The target is a carrier domain-containing protein from Gammaproteobacteria.

Target sequence: MGLDAVEFIISIEKHYSITLPDEDLEGLAVVGNFVVYVANACEMQNGNEIEFEEVYETVKCFLYRDFNIPANEINLKSHFVNDLGMG

Starting binder sequence: DSDDIERLLFEIMRLARPIFRRNPRLFRKFVRKRRRQARREPRSDELEDLYIELEILLEAIEEHKEEDGDDDDELEELAELIRRMLELIERELQ

Every structure here, and every statement about binding, comes out of a computer model of the complex; nothing has been measured at the bench.

Problem: I wonder if you could help me understand the effect of Phe30Asn on how well the binder is predicted to recognise the target. In the starting sequence, our first working design, Phe30 sits on helix 2 and only grazes the target's Glu7.

Solution: Predicted recognition suffers badly, and the model can no longer place the binder with confidence. Asparagine is smaller and more polar than phenylalanine, which may matter, but so slight a contact doesn't really explain so large a drop. The working design stays as it was.

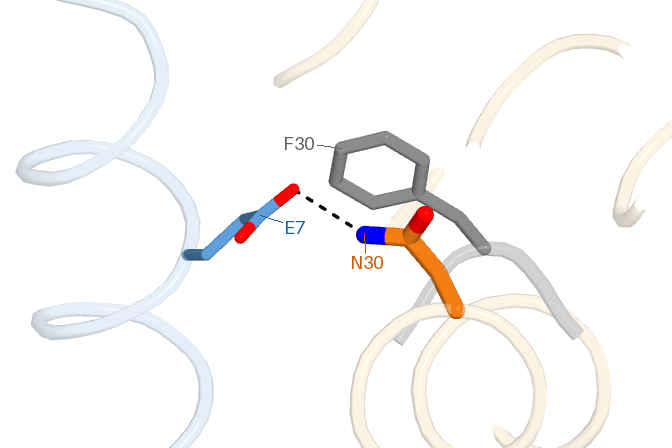
Phe30Asn beside the target's Glu7, with the old side chain in gray, the new one in orange and the target's residues in blue. These views use one predicted model apiece and draw its polar contacts as dashes; the text follows the consensus of the predictions, so the two can differ.

Problem: I hope you don't mind my asking, but does Arg21Glu + Arg35Gly + Arg43Asp + Glu53Val reduce how well the binder is predicted to hold the target? Arg21, on helix 1, lies on the target's Ile10, forms salt bridges with its Glu13 and Asp22, and hydrogen-bonds to the backbone of Leu20. Arg35, on helix 2, pairs with Asp66 while lying against Arg65, a like charge. Arg43, in a loop, packs on Met1 and pairs with Asp4. Glu53, on helix 3, sits near Asp4, also a like charge.

Solution: Yes, the predicted hold is greatly reduced, and no reliable pose remains. A likely reason is charge: three arginines that faced acidic target residues are gone, two of them replaced by acids. The round can't say which substitution matters most. We keep the working design.

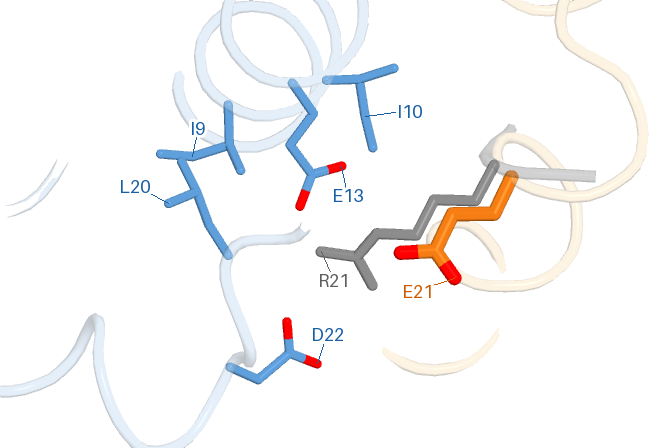
Arg21Glu, laid onto the earlier design's pose, near the target's Ile10, Glu13, Leu20 and Asp22.

Problem: Should I prioritize Pro24Asp when choosing which binders to make? Pro24, on helix 2, just brushes the target's Lys14.

Solution: Yes, prioritize it; predicted binding rises. Asp24 now packs on Lys14 and forms a salt bridge with it, and the backbone of the binder's Phe20 gains a hydrogen bond to the same lysine. Opposite charges attract, which probably accounts for the gain, and as the only substitution it earns the credit. Asp24 joins the working design.

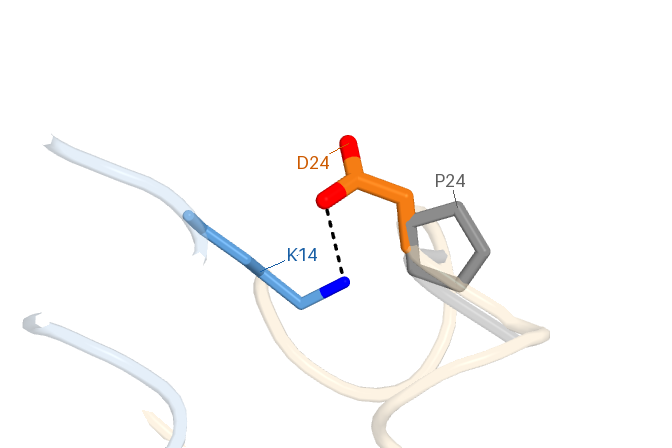
Pro24Asp beside the target's Lys14.

Problem: Kindly let me know what you would expect Arg17Lys + Arg21Lys + Phe27Tyr + Arg34Asn to do to the predicted strength of binding, if anything. On helix 1, Arg17 packs on the target's Val6 and pairs with Asp22, while Arg21 pairs with Glu13 and Asp22 and bonds to the backbone of Leu20. On helix 2, Phe27 covers Glu7, Ile10, Ser11 and Lys14, and Arg34 pairs with Glu7, touches Phe67 and bonds to the backbone of Asp66.

Solution: Probably weaken it, and by a lot; the model loses its confident placement. The lysines keep their positive charge, but Asn34 has none to offer Glu7, which may be part of the trouble. With four substitutions together, that stays a suspicion. The working design is unchanged.

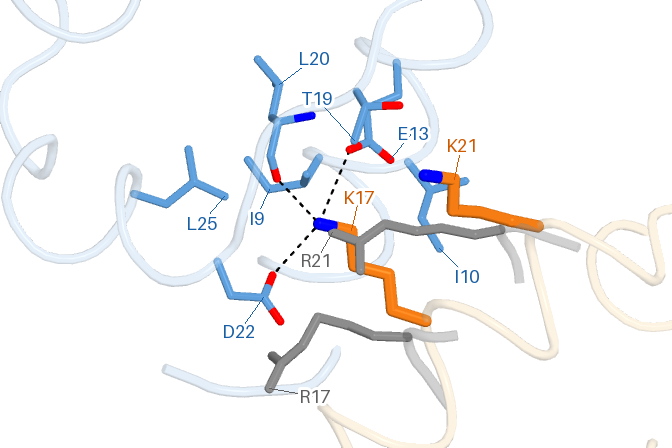
Arg17Lys and Arg21Lys near the target's Ile10, Glu13, Leu20 and Asp22.

Problem: Tighter or looser predicted binding after Met13Val + Arg21Val + Arg35His + Glu53Ser? Met13, on helix 1, packs on the target's Gly2 and Val6. Arg21 has its bonds to Glu13, Asp22 and the Leu20 backbone, Arg35 its salt bridge with Asp66, and Glu53 lies on Leu3 near Asp4.

Solution: Neither, really; the two designs are predicted to be about level. Val13 keeps Gly2 and Val6 and adds Leu3. Val21 keeps only a backbone hydrogen bond to Lys14, His35 still rests on Arg65, and Ser53 scarcely meets Leu3. Meanwhile the binder's Arg17 gains a salt bridge with Glu13 and a hydrogen bond to the Leu20 backbone, so it may be covering for the missing Arg21. We don't carry these substitutions forward.

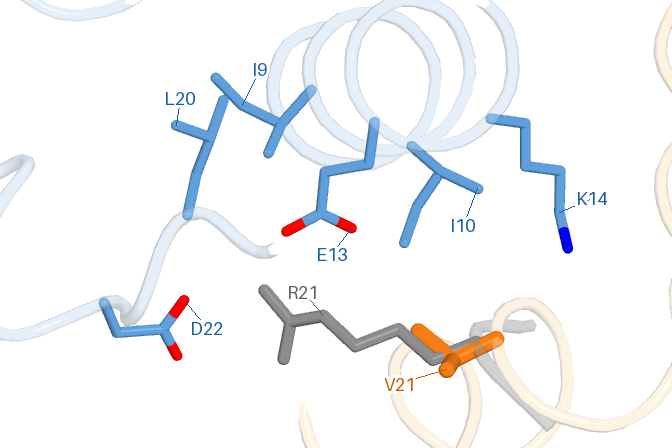
Arg21Val near the target's Ile10, Glu13, Lys14, Leu20 and Asp22.

Problem: I wonder if you could help me understand the effect of Arg35Lys + Ala38Lys on how well the binder is predicted to recognise the target. Arg35 pairs with the target's Asp66 and packs against Arg65; Ala38, further along helix 2, has no lasting contact.

Solution: Predicted recognition improves. Lys35 keeps the salt bridge with Asp66, though still close to the like charge of Arg65, and Lys38 makes no lasting contact of its own. Elsewhere, the backbone of the binder's Arg21 picks up a hydrogen bond to Lys14. These contacts don't clearly explain the gain, and the pair can't be separated. Both lysines enter the working design.

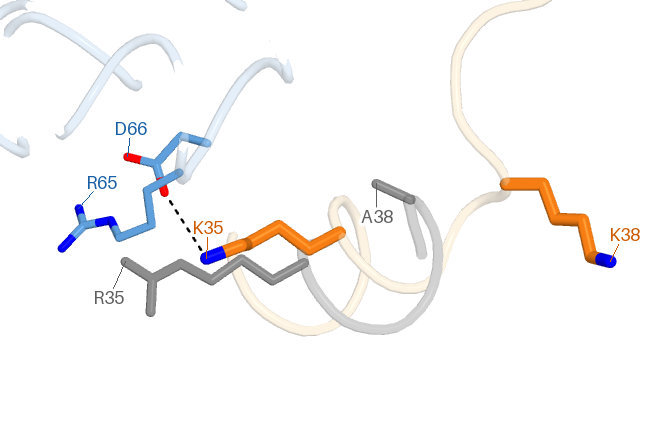
Arg35Lys and Ala38Lys near the target's Arg65 and Asp66.

Problem: I hope you don't mind my asking, but does Phe20Tyr + Arg21Lys + Glu53Gln + Leu57Phe reduce how well the binder is predicted to hold the target? Phe20, on helix 1, packs on the target's Val6 and Ile10, and its backbone bonds to Lys14. Arg21 pairs with Glu13 and bonds to the Leu20 backbone. On helix 3, Glu53 and Leu57 both lie on Leu3.

Solution: Yes, the predicted hold drops sharply, with no trustworthy pose left. Tyrosine adds a polar hydroxyl to a ring that sat against greasy Val6 and Ile10, which could hurt, but any of the four might be responsible. The working design stands.

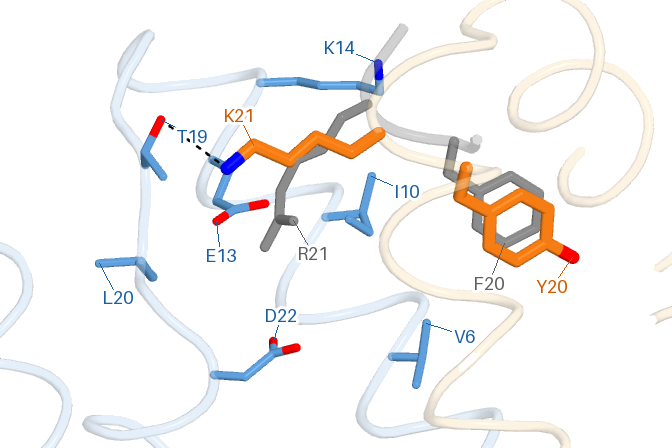
Phe20Tyr and Arg21Lys near the target's Val6, Ile10, Glu13, Lys14 and Asp22.

Problem: Should I prioritize Val31Ala + Arg34His when choosing which binders to make? Val31, on helix 2, packs on the target's Glu7. Arg34 pairs with that same Glu7, touches Phe67 and bonds to the backbone of Asp66.

Solution: No, deprioritize it; predicted binding falls, though the binder still settles into a pose. Ala31 hardly reaches Glu7, and His34 keeps just a hydrogen bond to it. Lys38 gains a salt bridge with Asp4 and contact with Phe67, and Met13 reaches Leu3, but Lys35 loses Asp66 and Glu53 loses Leu3. Histidine usually carries less positive charge than arginine, so a weaker partner for Glu7 is a fair guess. The working design doesn't change.

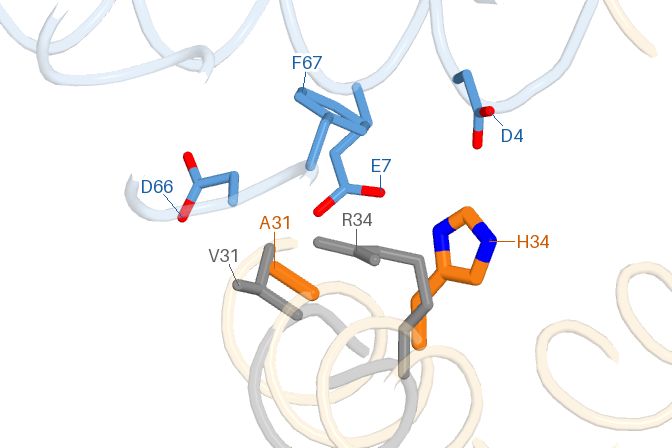
Val31Ala and Arg34His near the target's Asp4, Glu7, Asp66 and Phe67.

Problem: Kindly let me know what you would expect Arg17Tyr + Asp24Tyr to do to the predicted strength of binding, if anything. Arg17 packs on the target's Val6 and Asp22 and forms a salt bridge with Asp22; Asp24 has its salt bridge with Lys14.

Solution: Probably weaken it severely; the model finds no placement it trusts. Tyrosine is neutral, so Asp22 and Lys14 each lose an oppositely charged partner, which is the likeliest explanation. Which loss costs more remains open. We stay with the working design.

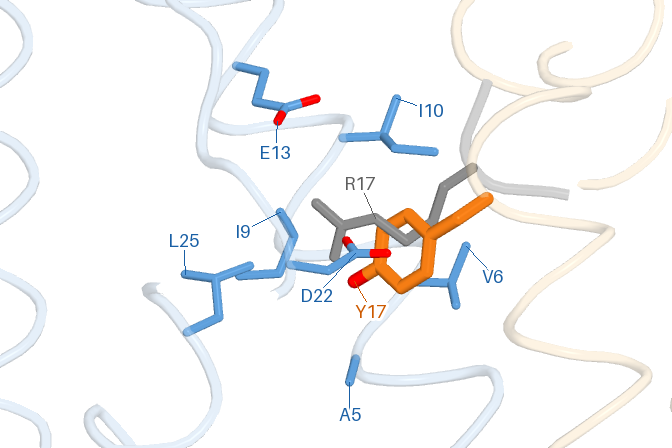
Arg17Tyr near the target's Val6, Ile10, Glu13 and Asp22.

Problem: Tighter or looser predicted binding after Arg14Asp + Arg21Glu + Lys35Ser + Glu53Gln? Arg14, on helix 1, has no steady partner on the target. Arg21 pairs with Glu13 and bonds to the Leu20 backbone, Lys35 pairs with Asp66, and Glu53 packs on Leu3.

Solution: Looser, by a wide margin in the prediction, with the pose no longer dependable. Glu21 would put a negative charge where Arg21 met the acidic Glu13, and repulsion there is a reasonable suspect, though not an isolated one. The working design is kept.

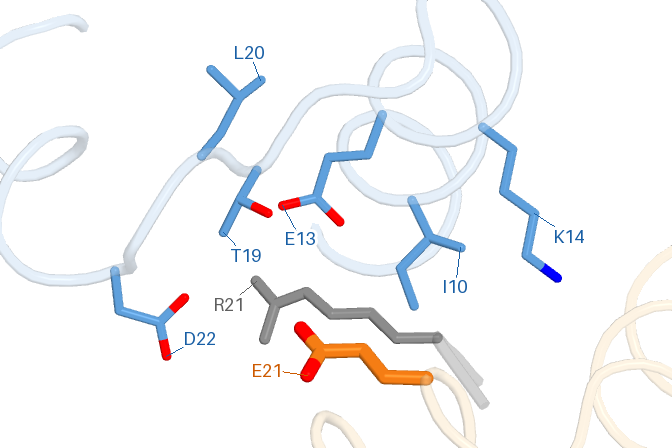
Arg21Glu near the target's Ile10, Glu13, Lys14, Leu20 and Asp22.

Problem: I wonder if you could help me understand the effect of Asp24Phe + Phe30Tyr + Lys35Arg + Leu54Phe on how well the binder is predicted to recognise the target. Asp24 pairs with the target's Lys14, Phe30 packs on Glu7, Lys35 pairs with Asp66, and Leu54, on helix 3, packs on Leu3.

Solution: Predicted recognition suffers heavily, and confidence in the pose is lost. Phe24 has no charge to offer Lys14, which may contribute. Arg35 seems a less likely culprit, since an earlier working design carried it. The substitutions aren't separated here, and none is adopted.

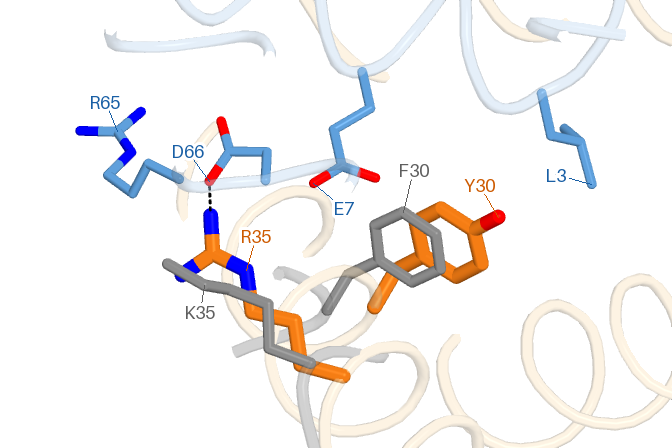
Phe30Tyr and Lys35Arg near the target's Leu3, Glu7, Arg65 and Asp66.

Problem: I hope you don't mind my asking, but does Phe20Glu + Phe30Trp + Lys35Ala + Glu53Met reduce how well the binder is predicted to hold the target? Phe20 packs on the target's Val6 and Ile10, Phe30 on Glu7, and Glu53 on Leu3, while Lys35 pairs with Asp66.

Solution: Yes, the predicted hold is much reduced, and the binder has no settled position. Glu20 would bring a charge to the greasy surface of Val6 and Ile10, a poor match that probably contributes. The other three changes could matter too. The working design remains.

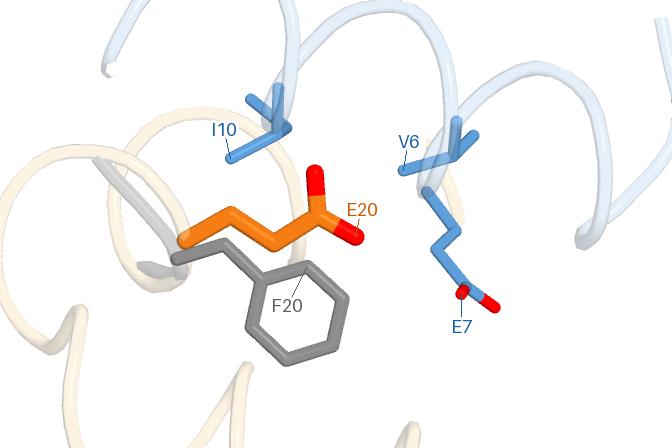
Phe20Glu, laid onto the earlier design's pose, near the target's Val6, Glu7 and Ile10.

Problem: Should I prioritize Phe27Tyr + Arg34Tyr + Arg40Tyr + Glu53Ser when choosing which binders to make? Phe27 covers the target's Glu7, Ile10, Ser11 and Lys14. Arg34 pairs with Glu7, Arg40 (also on helix 2) bonds to the backbone of Phe67, and Glu53 packs on Leu3.

Solution: No, deprioritize it; predicted binding falls steeply and the pose becomes unreliable. Two arginines give way to neutral tyrosines, so Glu7 loses a charged partner, which may be one cause. Ser53 has already appeared in a round that came out level, so it is a weaker suspect. Nothing is carried forward.

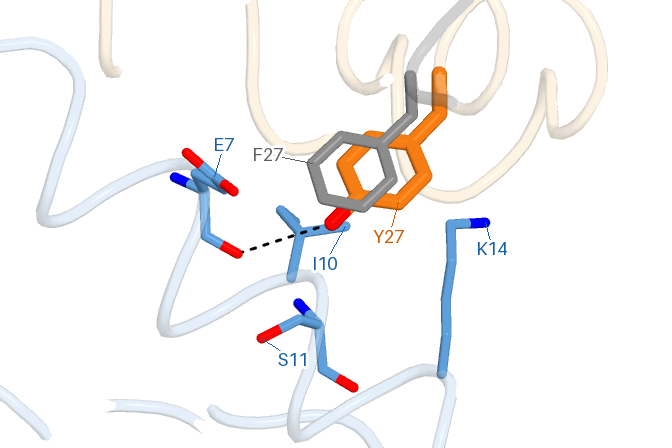
Phe27Tyr near the target's Glu7, Ile10, Ser11 and Lys14.

Problem: Kindly let me know what you would expect Arg14Gln + Phe27Leu + Phe30Trp + Lys35Ser to do to the predicted strength of binding, if anything. Arg14 has no steady contact. Phe27 lies across the target's Glu7, Ile10, Ser11 and Lys14, Phe30 packs on Glu7, and Lys35 pairs with Asp66.

Solution: Probably weaken it a great deal; again the model can't commit to a pose. Leucine is smaller than phenylalanine and has no ring, so it may cover that four-residue patch less well. That is only one candidate among four. The working design holds.

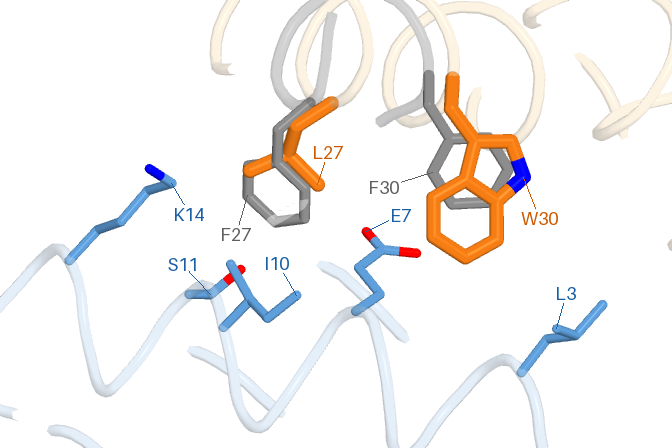
Phe27Leu and Phe30Trp near the target's Leu3, Glu7, Ile10, Ser11 and Lys14.

Problem: Tighter or looser predicted binding after Arg34Met? Arg34 forms a salt bridge with the target's Glu7, packs on Glu7 and Phe67, and bonds to the backbone of Asp66.

Solution: Looser, and by a large step in the prediction. Met34 packs on Leu3 instead, while the binder's Phe30 loses Glu7 and its Glu53 loses Leu3. Methionine is uncharged and can't replace the salt bridge, which is the likely reason. This substitution stands alone, so the predicted loss is its own. Arg34 stays in the working design.

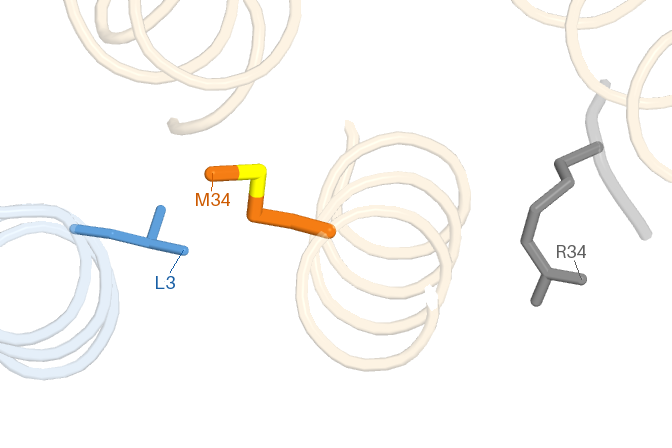
Arg34Met near the target's Leu3, with the old binder laid onto the new pose.

Problem: I wonder if you could help me understand the effect of Arg17Lys + Phe20Asp + Arg21Lys + Arg34Val on how well the binder is predicted to recognise the target. Arg17 pairs with the target's Asp22, Phe20 packs on Val6 and Ile10, Arg21 pairs with Glu13, and Arg34 pairs with Glu7.

Solution: Predicted recognition suffers greatly, with no firm pose. Val34, like Met34, has no charge for Glu7, and that alone might be costly. The shares of the other three can't be told apart. The working design is retained.

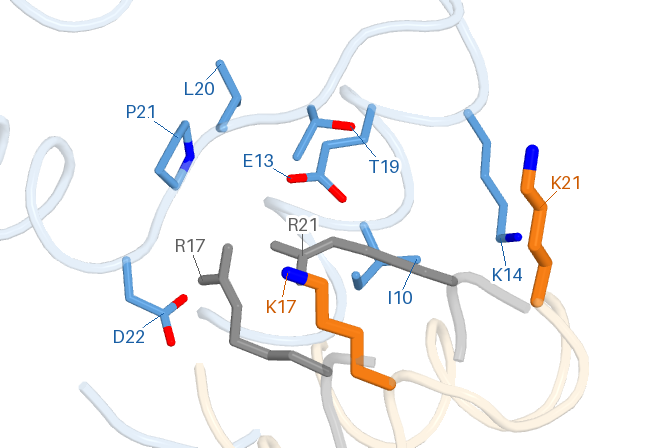
Arg17Lys and Arg21Lys, laid onto the earlier design's pose, near the target's Ile10, Glu13, Lys14, Leu20 and Asp22.

Problem: I hope you don't mind my asking, but does Ser2Tyr + Met13Lys + Glu53Asp + Ile82Thr reduce how well the binder is predicted to hold the target? Met13 packs on the target's Met1, Gly2 and Val6, and Glu53 lies on Leu3 near Asp4. Ser2, on helix 1, and Ile82, on helix 4, have no steady contact.

Solution: No, the predicted hold becomes firmer. Lys13 still packs on Gly2 and Val6 and adds a hydrogen bond to the Gly2 backbone; Asp53 keeps Glu53's contacts, and Tyr2 and Thr82 touch nothing steadily. Arg34 gains a salt bridge with Asp4 but loses its bond to the Asp66 backbone, and both it and Phe30 stop packing on Glu7. Lys13's new polar contact may help, but the round doesn't isolate it. All four substitutions join the working design.

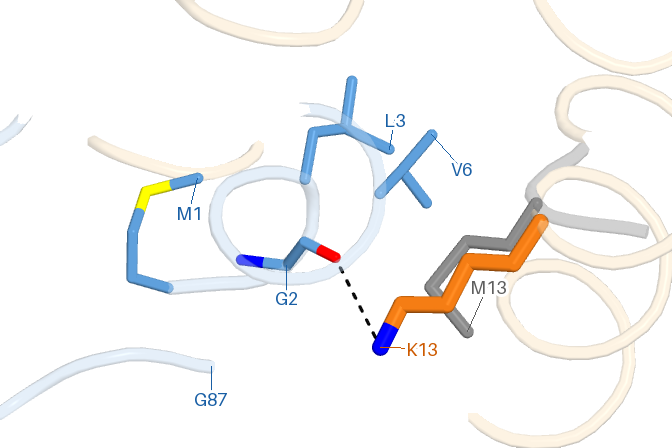
Met13Lys near the target's Met1, Gly2, Leu3 and Val6.

Problem: Should I prioritize Glu74Asp + Glu87Arg when choosing which binders to make? Both residues sit on helix 4, and neither has a steady contact with the target.

Solution: No particular reason; predicted binding is essentially unchanged. Asp74 and Arg87 make no steady contact either, which fits the level result. The working design keeps its glutamates.

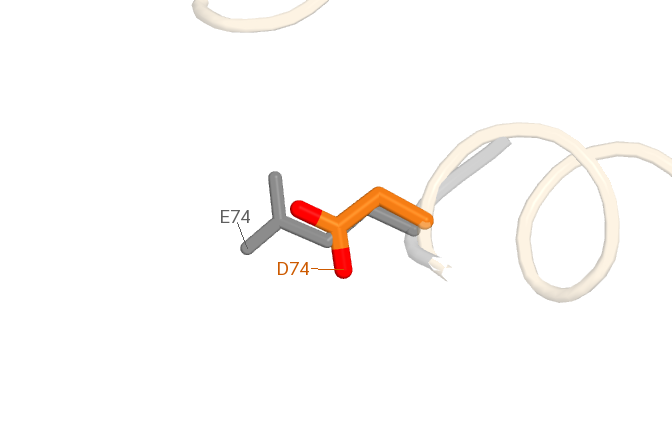
Glu74Asp on helix 4, with no target residue close enough to be drawn.

Problem: Kindly let me know what you would expect Arg14Lys + Glu90Arg to do to the predicted strength of binding, if anything. Arg14 just grazes the target's Asp22, and Glu90, on helix 4, touches nothing steadily.

Solution: Probably nothing much. Lys14 of the binder loses even that faint touch and Arg90 finds no partner, so little at the interface changes. Neither is carried forward.

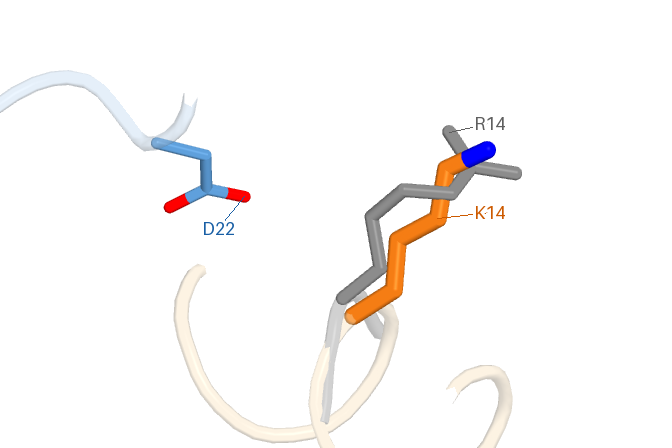
Arg14Lys near the target's Asp22.

The best design overall is therefore the working design that took in Tyr2, Lys13, Asp53 and Thr82, on top of Asp24, Lys35 and Lys38. It is predicted to bind far better than the starting sequence, in a confident pose.

Final binder sequence: DYDDIERLLFEIKRLARPIFRRNDRLFRKFVRKRKRQKRREPRSDELEDLYIDLEILLEAIEEHKEEDGDDDDELEELAELTRRMLELIERELQ

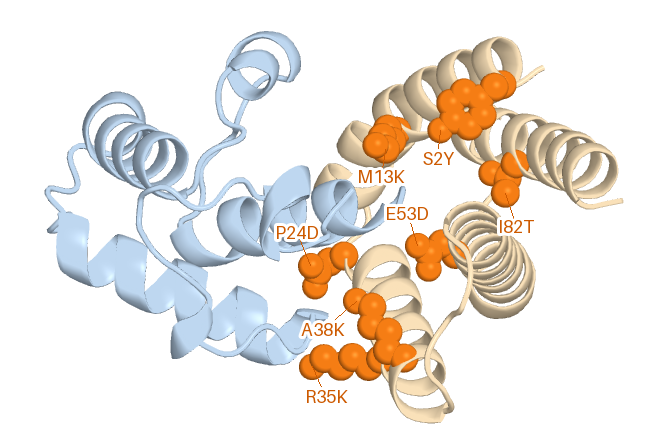
The whole final complex, with the target in pale blue, the binder in pale orange and the side chains that differ from the start as orange spheres.

What does this target want from a binder? The predictions favor positive side chains opposite its acidic residues. Arg34, facing Glu7 and Asp4, has the clearest support: methionine alone there costs a great deal, and every other replacement tried came in a group that lost. Arg17, facing Asp22, was replaced only in losing groups, even by lysine. Arg21, facing Glu13 and Asp22, looks valuable but perhaps not essential, since valine there appeared in a level round; glutamate appeared only in groups that fell sharply. At position 35, lysine or arginine can pair with Asp66.

The target's Lys14 wants the opposite, and Asp24 supplies it, a gain seen in isolation.

Between these charges, the predictions favor keeping Phe20 on Val6 and Ile10, and Phe27 across Glu7, Ile10, Ser11 and Lys14. Polar, charged or smaller replacements there appeared only in losing groups, so the advice is sound but not proven position by position. Phe30 also seems worth keeping: asparagine alone is predicted to be very costly, although its modest contacts don't show why.

Position 13 accepts lysine, and position 53 looks fairly tolerant. The helix 4 positions tried make no steady contact, and changing them offers little. Above all, avoid placing acids opposite Glu13 and Asp22, or neutral residues where Glu7 expects a positive charge.